# Reshaping a nanobody against CheD

The surface this nanobody covered was a patchwork of loops, helices and strands, with exposed hydrophobic side chains bordered by arginines and lysines. It belongs to the probable chemoreceptor glutamine deamidase CheD from Candidatus Edwardsbacteria. All structures and outcomes here were computed by a predictive model, and real binding may differ.

Target sequence: MSDQLIVKIADYKTARSPAIITTHGLGSCLAIIIYDPQMKTGGLAHVMLPEPDLARNQSNPAKFVTTALKELIQSLEGMGCSRIRMVSKLVGGANMFSKLLNSGKTSYSNIGQRNTLQAKQELNNYGIPVVAEDTGADYGRSVEFLTSSGTVVVHSFKAGMKEL

Starting nanobody: EVQLQESGGGLVQAGGSLRLSCAASGRSVSELDMGWFRQAPGKEREFVAEIDPYSDYTYYADSVKGRFTISRDNAKNTVYLQMNSLKPEDTAVYYCAAVTTDIYGTAYWGQGTQVTVSS

Predicted complex (target, then binder):
């Protein structure tokens, strides 16, 4: 029987296989998924902002790419995962407001892109490769992460279903 | 369903100030990616400002940066645009816009409020 876990905005959870970790409402927010395929253990963080300096309230480390990643990686290492074996997948980071612009125009709004770029930078600093992503664009997404295989299923109204 | 109602437009001399309000109903402004657009006669609607739904971080068009400030009051479910150092080029109908952050990303527009800046 697979455990069913739901990650809300500004939260993260980890689980051993078999589990399904789900998150919804990925507009400009980013789901950062880390998986150790040997341990069949992973986690998902649903972050809102790239770093604490962008928010008035900084008390929740899961809100930010930088601090959420630190906690997620430490939690997985405490479960026996190895940073050398970890891989990551990224989902979200849309610019929802860009759909309101004329074709070919971009707003200065870029928090979704900044979340994605910050995550790639932090993961690179940790030595954890990003092996798949479904980021950017102008539509929202939901995610199911299956710890049994490392498969990430992305749902969106506009693009349908995609496996990573 | 989200409804947006702008107010605060009017006639002002160059160098003056106005504050626009956008009252939202149907959803909390903390759940909406919201901002302001404007459309001058004979021109395309253009982006003015946006406020992040989860923080106070803000974004501005180059033409208004340093003069305009977008803000949010969650208790009043309202987004504001403070417009300072107004120029005749700022004359336009100003529209409030919102996009939901769910997988549908539904867009909503207000009816617009006229801002006229005389020289």

Residues are numbered sequentially along each chain, not by an antibody scheme. At the outset, binder Phe37, Phe47, Val99 and Trp109 covered a greasy patch around target Phe97 and Leu100, with CDR2 and CDR3 reaching neighbouring sites. Each variant was built on, and compared with, the best design so far, called the incumbent.

## 1. Positions 50, 52 and 104

The first variant changed binder Glu50 to Tyr, Asp52 to Glu and Tyr104 to Met. Glu50 had rested against target Phe97 and Ser109, Asp52 had grazed Ser28 and Ile111, and Tyr104 had met Phe157.

Predicted binding was about the same, so the incumbent stayed. Tyr50 touched target Phe97 and Tyr108, Glu52 reached Ile111 and formed a salt bridge with Arg114, and Met104 kept Phe157. Binder Phe47 and Tyr54 lost touch with target Tyr108 and Cys29, respectively, perhaps cancelling any gain.

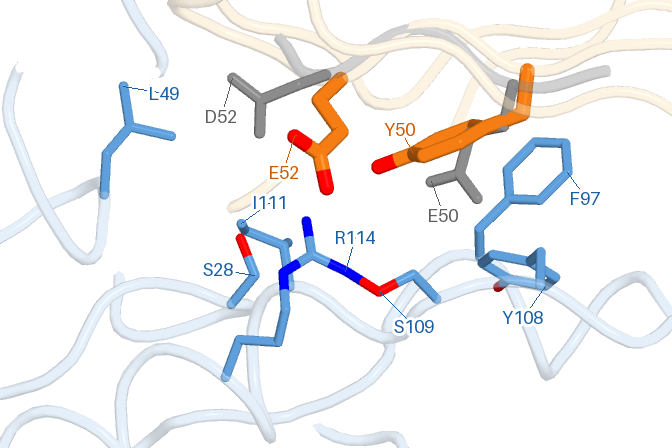
Glu50 to Tyr and Asp52 to Glu near target Phe97, Tyr108 and Arg114, with old side chains gray, new ones orange and target residues blue. Only one of the repeated predictions is pictured each time, with dashes for its possible hydrogen bonds; a bond that most other predictions lack is treated as absent in the text.

## 2. Position 103

In CDR3, binder Ile103, which lay against target Gly140 and Arg141, was changed to Leu.

This variant was predicted to bind worse and was dropped. Leucine kept Arg141 but lost Gly140. The two side chains are isomers, so isoleucine's branch near the backbone probably fitted this spot better.

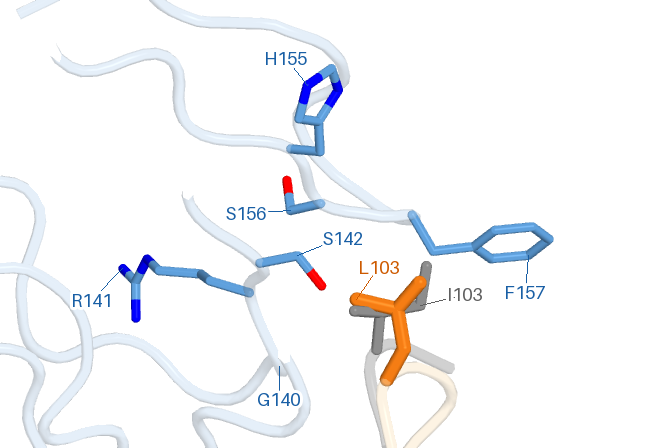
Ile103 to Leu beside target Gly140, Arg141 and Phe157.

## 3. Positions 35 and 55

Binder Gly35 to Met was paired with Ser55 to Ile. The glycine had only brushed target Phe97, while the serine had touched Leu49.

The pair was predicted to bind far worse and was discarded. The model could not place the nanobody reliably, leaving no contacts to interpret. Methionine may have crowded Phe97, but neither replacement was tested alone.

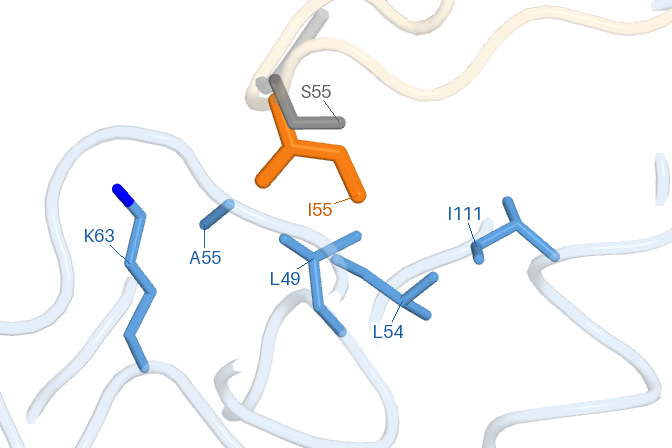
Ser55 to Ile near target Leu49 and Lys63, with the variant overlaid on the earlier design's pose.

## 4. Positions 57 and 103

Binder Tyr57 to Lys accompanied another try of Ile103 to Leu. Tyr57 had leaned on target Leu54 and Arg114, hydrogen bonding to the latter; Ile103 had touched Gly140 and Arg141.

The prediction was for worse binding, leaving the incumbent unchanged. Lys57 kept Leu54 but put a positive charge beside Arg114, a likely repulsion. Leu103 met Arg141 and Phe157, and having already fared worse alone, may have shared the blame.

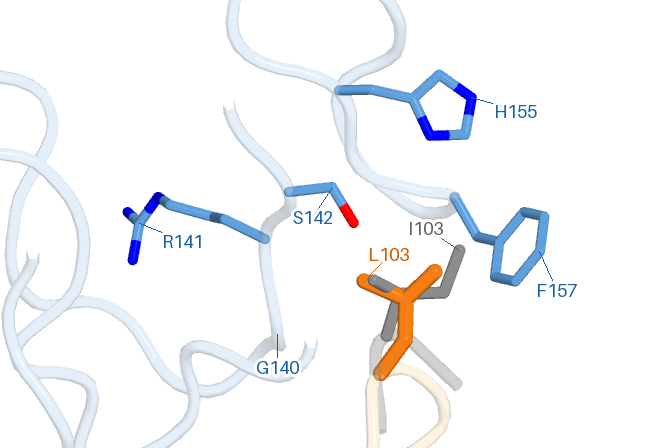
Ile103 to Leu among target Arg141, Ser142 and Phe157.

## 5. Positions 59, 105 and 107

This variant changed binder Tyr59 to Ser, Gly105 to Ser and Ala107 to Asp. Tyr59 had contacted target Tyr108 and Ser109 and hydrogen bonded to the Ile111 backbone. Gly105 had bonded through its backbone to Lys99, and Ala107 had skimmed Leu100.

It was predicted to bind better and became the incumbent. Ser59 stayed against target Tyr108 and bonded to the Ser109 backbone. Ser105 kept the Lys99 bond, touched Tyr139 and added a bond to the Gly140 backbone, while Asp107 settled against Leu100. Firmer anchoring of CDR3 was a plausible reason, though the credit could not be divided.

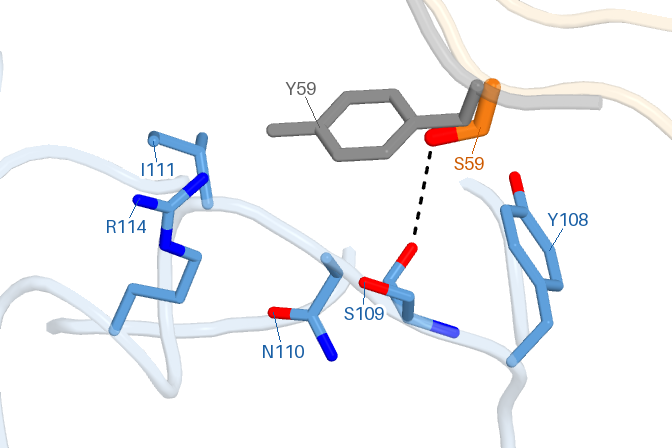
Tyr59 to Ser beside target Tyr108, Ser109 and Ile111.

## 6. Positions 35 and 56

Binder Gly35, at the edge of target Phe97, was changed to Ile, and Asp56, salt-bridged to target Arg56, to Leu.

Far worse binding was predicted, with no dependable pose, and the variant was set aside. Leucine cannot form that salt bridge. Both variants that enlarged Gly35 fared this way, suggesting little room there, although each carried another replacement.

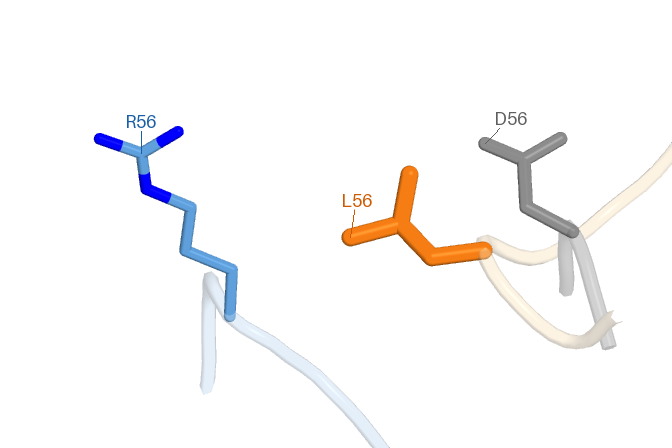
Binder Asp56 to Leu, shown with target Arg56.

## 7. Positions 30, 55 and 59

Binder Ser30 to Asn and Ser55 to Thr came with a reversal, Ser59 to Tyr. Ser30 had made no lasting contact, Ser55 had touched target Leu49, and Ser59 had met Tyr108 and bonded to the Ser109 backbone.

The combination was predicted to bind worse and was not kept. Asn30 remained unengaged, Thr55 added target Met48, and Tyr59 lay along Tyr108, Ser109 and Ile111, regaining its bond to the Ile111 backbone. These broader contacts did not explain the decline.

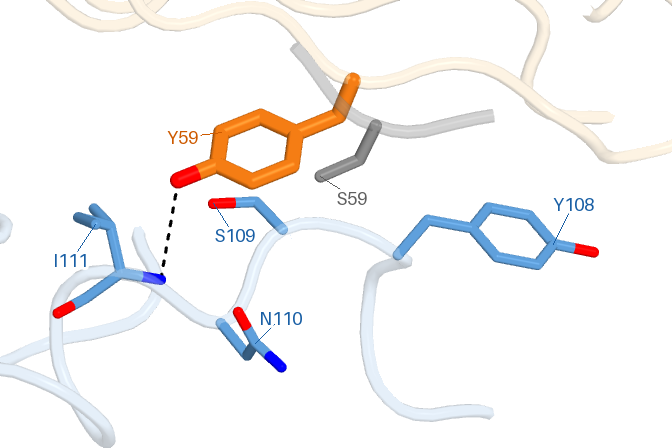
Ser59 to Tyr alongside target Tyr108, Ser109 and Ile111.

## 8. Position 33

In CDR1, binder Asp33, which sat against target Met96 and Phe97, was changed to Tyr.

Predicted binding worsened, so aspartate stayed. Tyrosine retained those neighbours, reached Gly27 and hydrogen bonded to Ser28, but binder Ser59 lost its bond to the target Ser109 backbone. The large ring may have disturbed how the nanobody sat.

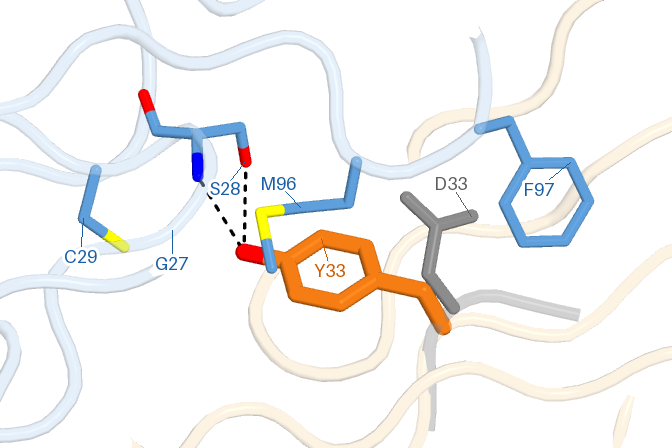
Asp33 to Tyr near target Ser28, Met96 and Phe97.

## 9. Position 52

Binder Asp52, by now hydrogen bonded to target Ser28, was changed to Lys.

The variant was predicted to bind better and took over as incumbent. Lys52 gave up that bond and lay against Ile111. Binder Tyr57 picked up target Leu49 and Leu54, and binder Thr101 reached Gly27, although some contacts elsewhere faded, including Ser59's hydrogen bond. Lysine's hydrocarbon stem probably suited Ile111 better than a short carboxylate did.

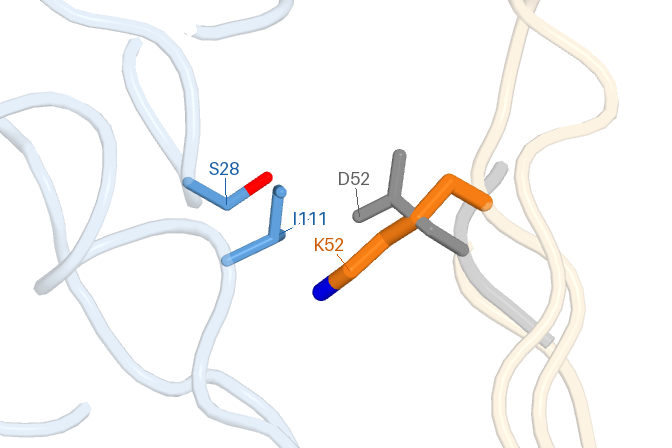
Asp52 to Lys with target Ser28 and Ile111.

## 10. Position 100

Binder Thr100, in only glancing contact with target Met96, was changed to Ser.

Binding was predicted to be essentially unchanged, and threonine was retained. Serine was just as peripheral, so the missing methyl group apparently mattered little, even though binder Tyr57 slipped off target Leu54.

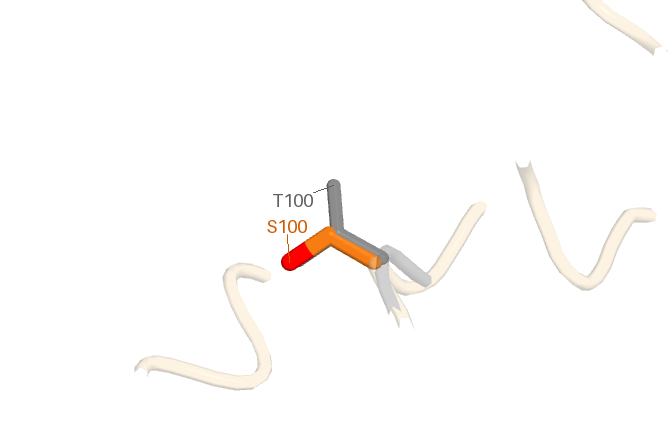
Thr100 to Ser, with no target residue near enough to draw.

## 11. Positions 52 and 55

Binder Lys52 to Leu was combined with Ser55 to Thr. Lys52 had rested on target Ile111, while Ser55 now only grazed Met48 and Lys63.

This pair was predicted to bind better, and both replacements were carried forward. Leu52 kept Ile111 without bringing a charge, and Thr55 made firmer contact with Met48. Both plausibly suited these hydrophobic neighbours, but Thr55 had also appeared in the poorer variant 7, so its own contribution remained uncertain.

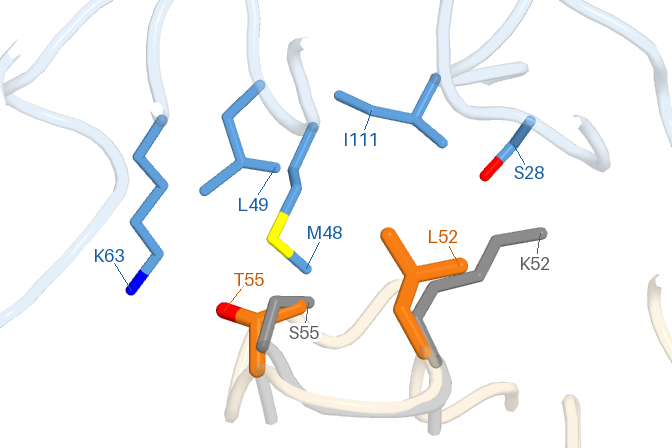
Lys52 to Leu and Ser55 to Thr near target Ile111, Met48 and Leu49.

## 12. Position 57

Binder Tyr57 was changed to Ala. Its ring had nestled among target Leu49, Leu54 and Ile111, and it had hydrogen bonded to Arg114.

Worse binding was predicted, so tyrosine remained. Alanine scarcely reached Leu49 and lost the rest. The site apparently benefited from a residue offering both a broad hydrophobic face and a polar group.

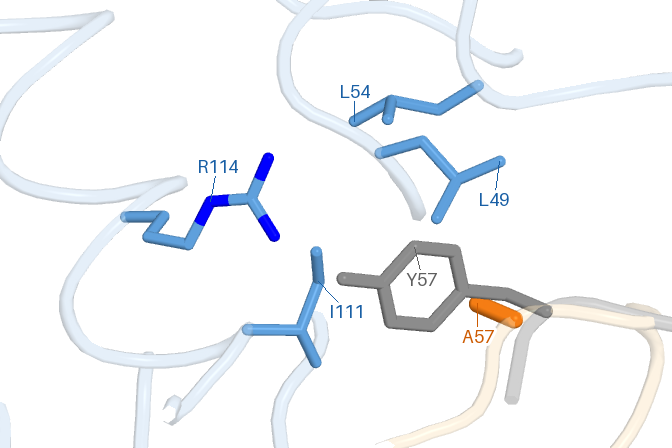
Tyr57 to Ala amid target Leu49, Leu54, Ile111 and Arg114.

## 13. Position 102

Binder Asp102, which only skirted target Gly140, was changed to Phe.

The variant was predicted to bind far worse and was rejected. The ring merely brushed Gly25 and Gly140. Binder Ser105 lost its bond to the target Gly140 backbone and no longer held Lys99 through its own backbone, though it still bonded to that lysine. Aspartate may have supported the shape of CDR3.

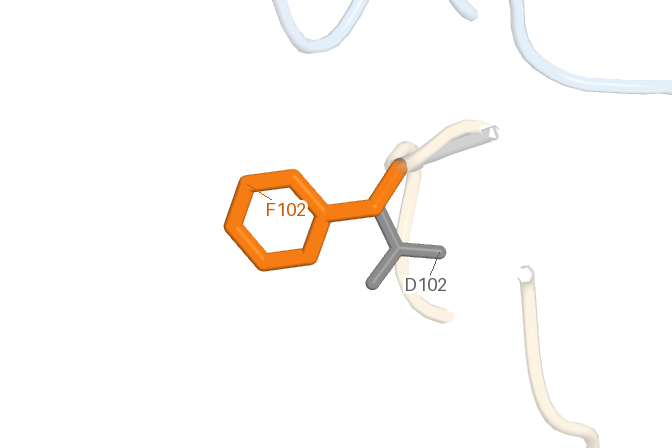
Asp102 to Phe, with no target residue within drawing range.

## 14. Positions 33, 101 and 103

This variant changed binder Asp33 to Gly, Thr101 to Ser and Ile103 to Lys. Asp33 had touched target Phe97 and Thr101 had touched Gly27. Ile103 had lain across Arg141, Ser142 and Ser156, bonding backbone to backbone with Phe157.

Predicted binding fell sharply, and the incumbent stood. Gly33 hardly reached target Phe97, Ser101 shifted to Gly25, and Lys103 kept only Ser156 and the backbone bond. Binder Val99 also lost target Leu100. Thinner packing and a positive charge near Arg141 may both have contributed.

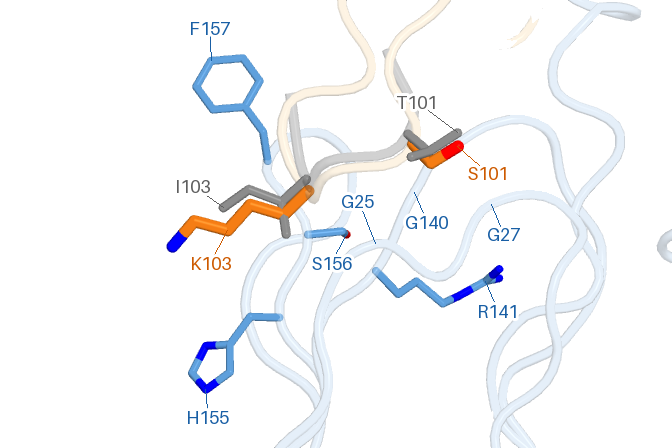
Ile103 to Lys and Thr101 to Ser near target Gly25, Gly27, Arg141 and Phe157.

## 15. Position 55

Binder Thr55, which rested against target Met48, was changed to Trp.

Tryptophan was predicted to bind worse and was not adopted. It spread over target Met48, Leu49, Ala55 and Lys63, so lost contact was not the explanation. Its bulk may have been awkward to accommodate.

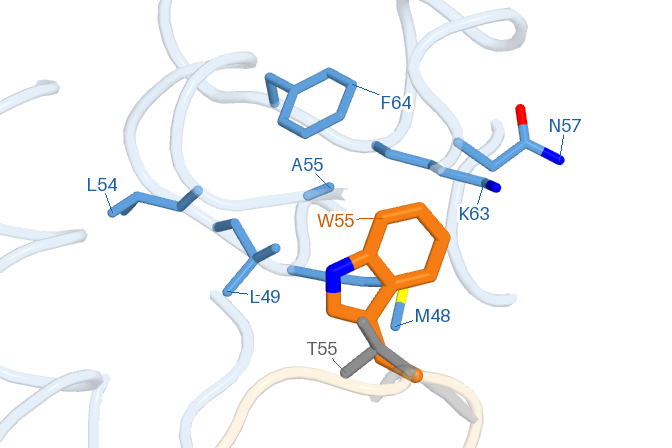
Thr55 to Trp near target Met48, Leu49, Ala55 and Lys63.

## 16. Positions 33, 57 and 101

Binder Asp33 to Glu, Tyr57 to Gly and Thr101 to Ser were combined. Asp33 had met target Phe97 and Thr101 had met Gly27, while Tyr57 had engaged Leu49, Leu54, Ile111 and Arg114.

The variant was predicted to bind far worse and was abandoned. Glu33 added target Met96 and a hydrogen bond to Ser28, Ser101 moved to Gly25, and Gly57 only grazed Leu49. Given the alanine result, losing Tyr57 probably accounted for part of the drop.

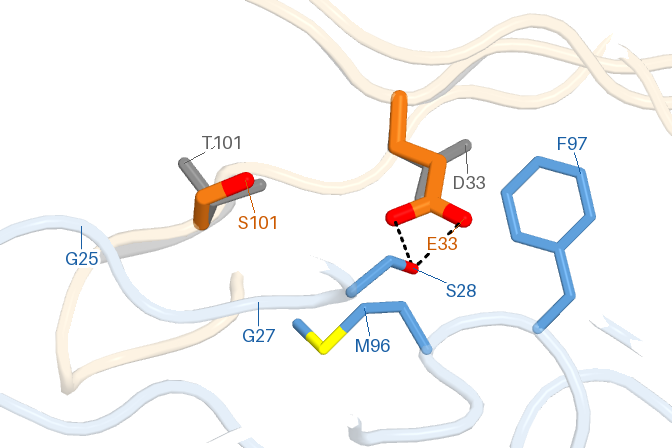
Thr101 to Ser and Asp33 to Glu near target Gly25, Ser28, Met96 and Phe97.

## The resulting design

Variant 11 was the best overall, predicted to bind far better than the starting nanobody and with a confidently modelled interface. It carried Asp52 to Leu, Ser55 to Thr, Tyr59 to Ser, Gly105 to Ser and Ala107 to Asp.

Final nanobody: EVQLQESGGGLVQAGGSLRLSCAASGRSVSELDMGWFRQAPGKEREFVAEILPYTDYTSYADSVKGRFTISRDNAKNTVYLQMNSLKPEDTAVYYCAAVTTDIYSTDYWGQGTQVTVSS

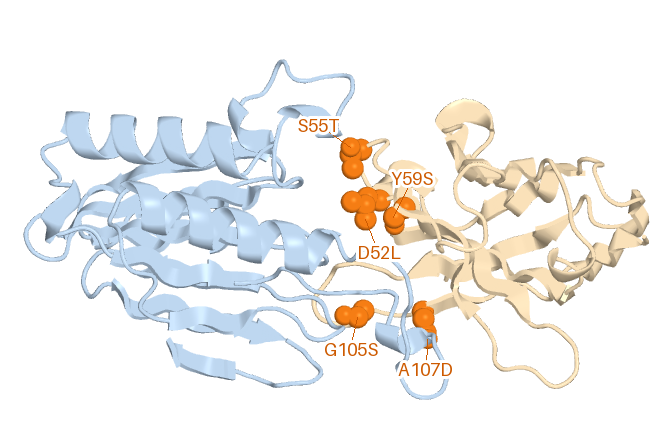
The final complex, with the target pale blue, the binder pale orange and side chains that differ from the start as orange spheres.

## What this target wants from a binder

The predictions favored a design that covered target Phe97 and Leu100 with hydrophobic side chains: binder Phe37, Phe47, Val99 and Trp109, which were never varied. In CDR2, they favored leucine at 52 against target Ile111, a modest threonine at 55 against Met48, and tyrosine at 57 spanning Leu49, Leu54 and Arg114. Binder Asp56 supplied an acidic partner for target Arg56.

In CDR3, the preferred arrangement had β-branched Ile103 beside target Arg141, Asp102 preserved, and Ser105 hydrogen bonding to target Lys99 and Gly140. Ser105 arrived together with Ser59 and Asp107, so those were supported only as a set.

The predictions disfavored large aromatics at binder positions 33, 55 and 102, and truncation of Tyr57. Less certainly, because other replacements accompanied them, they also disfavored enlarging Gly35, removing the charge at 56, and placing lysine at 57 or 103 beside the target's arginines. Extra contacts alone did not ensure better predicted binding.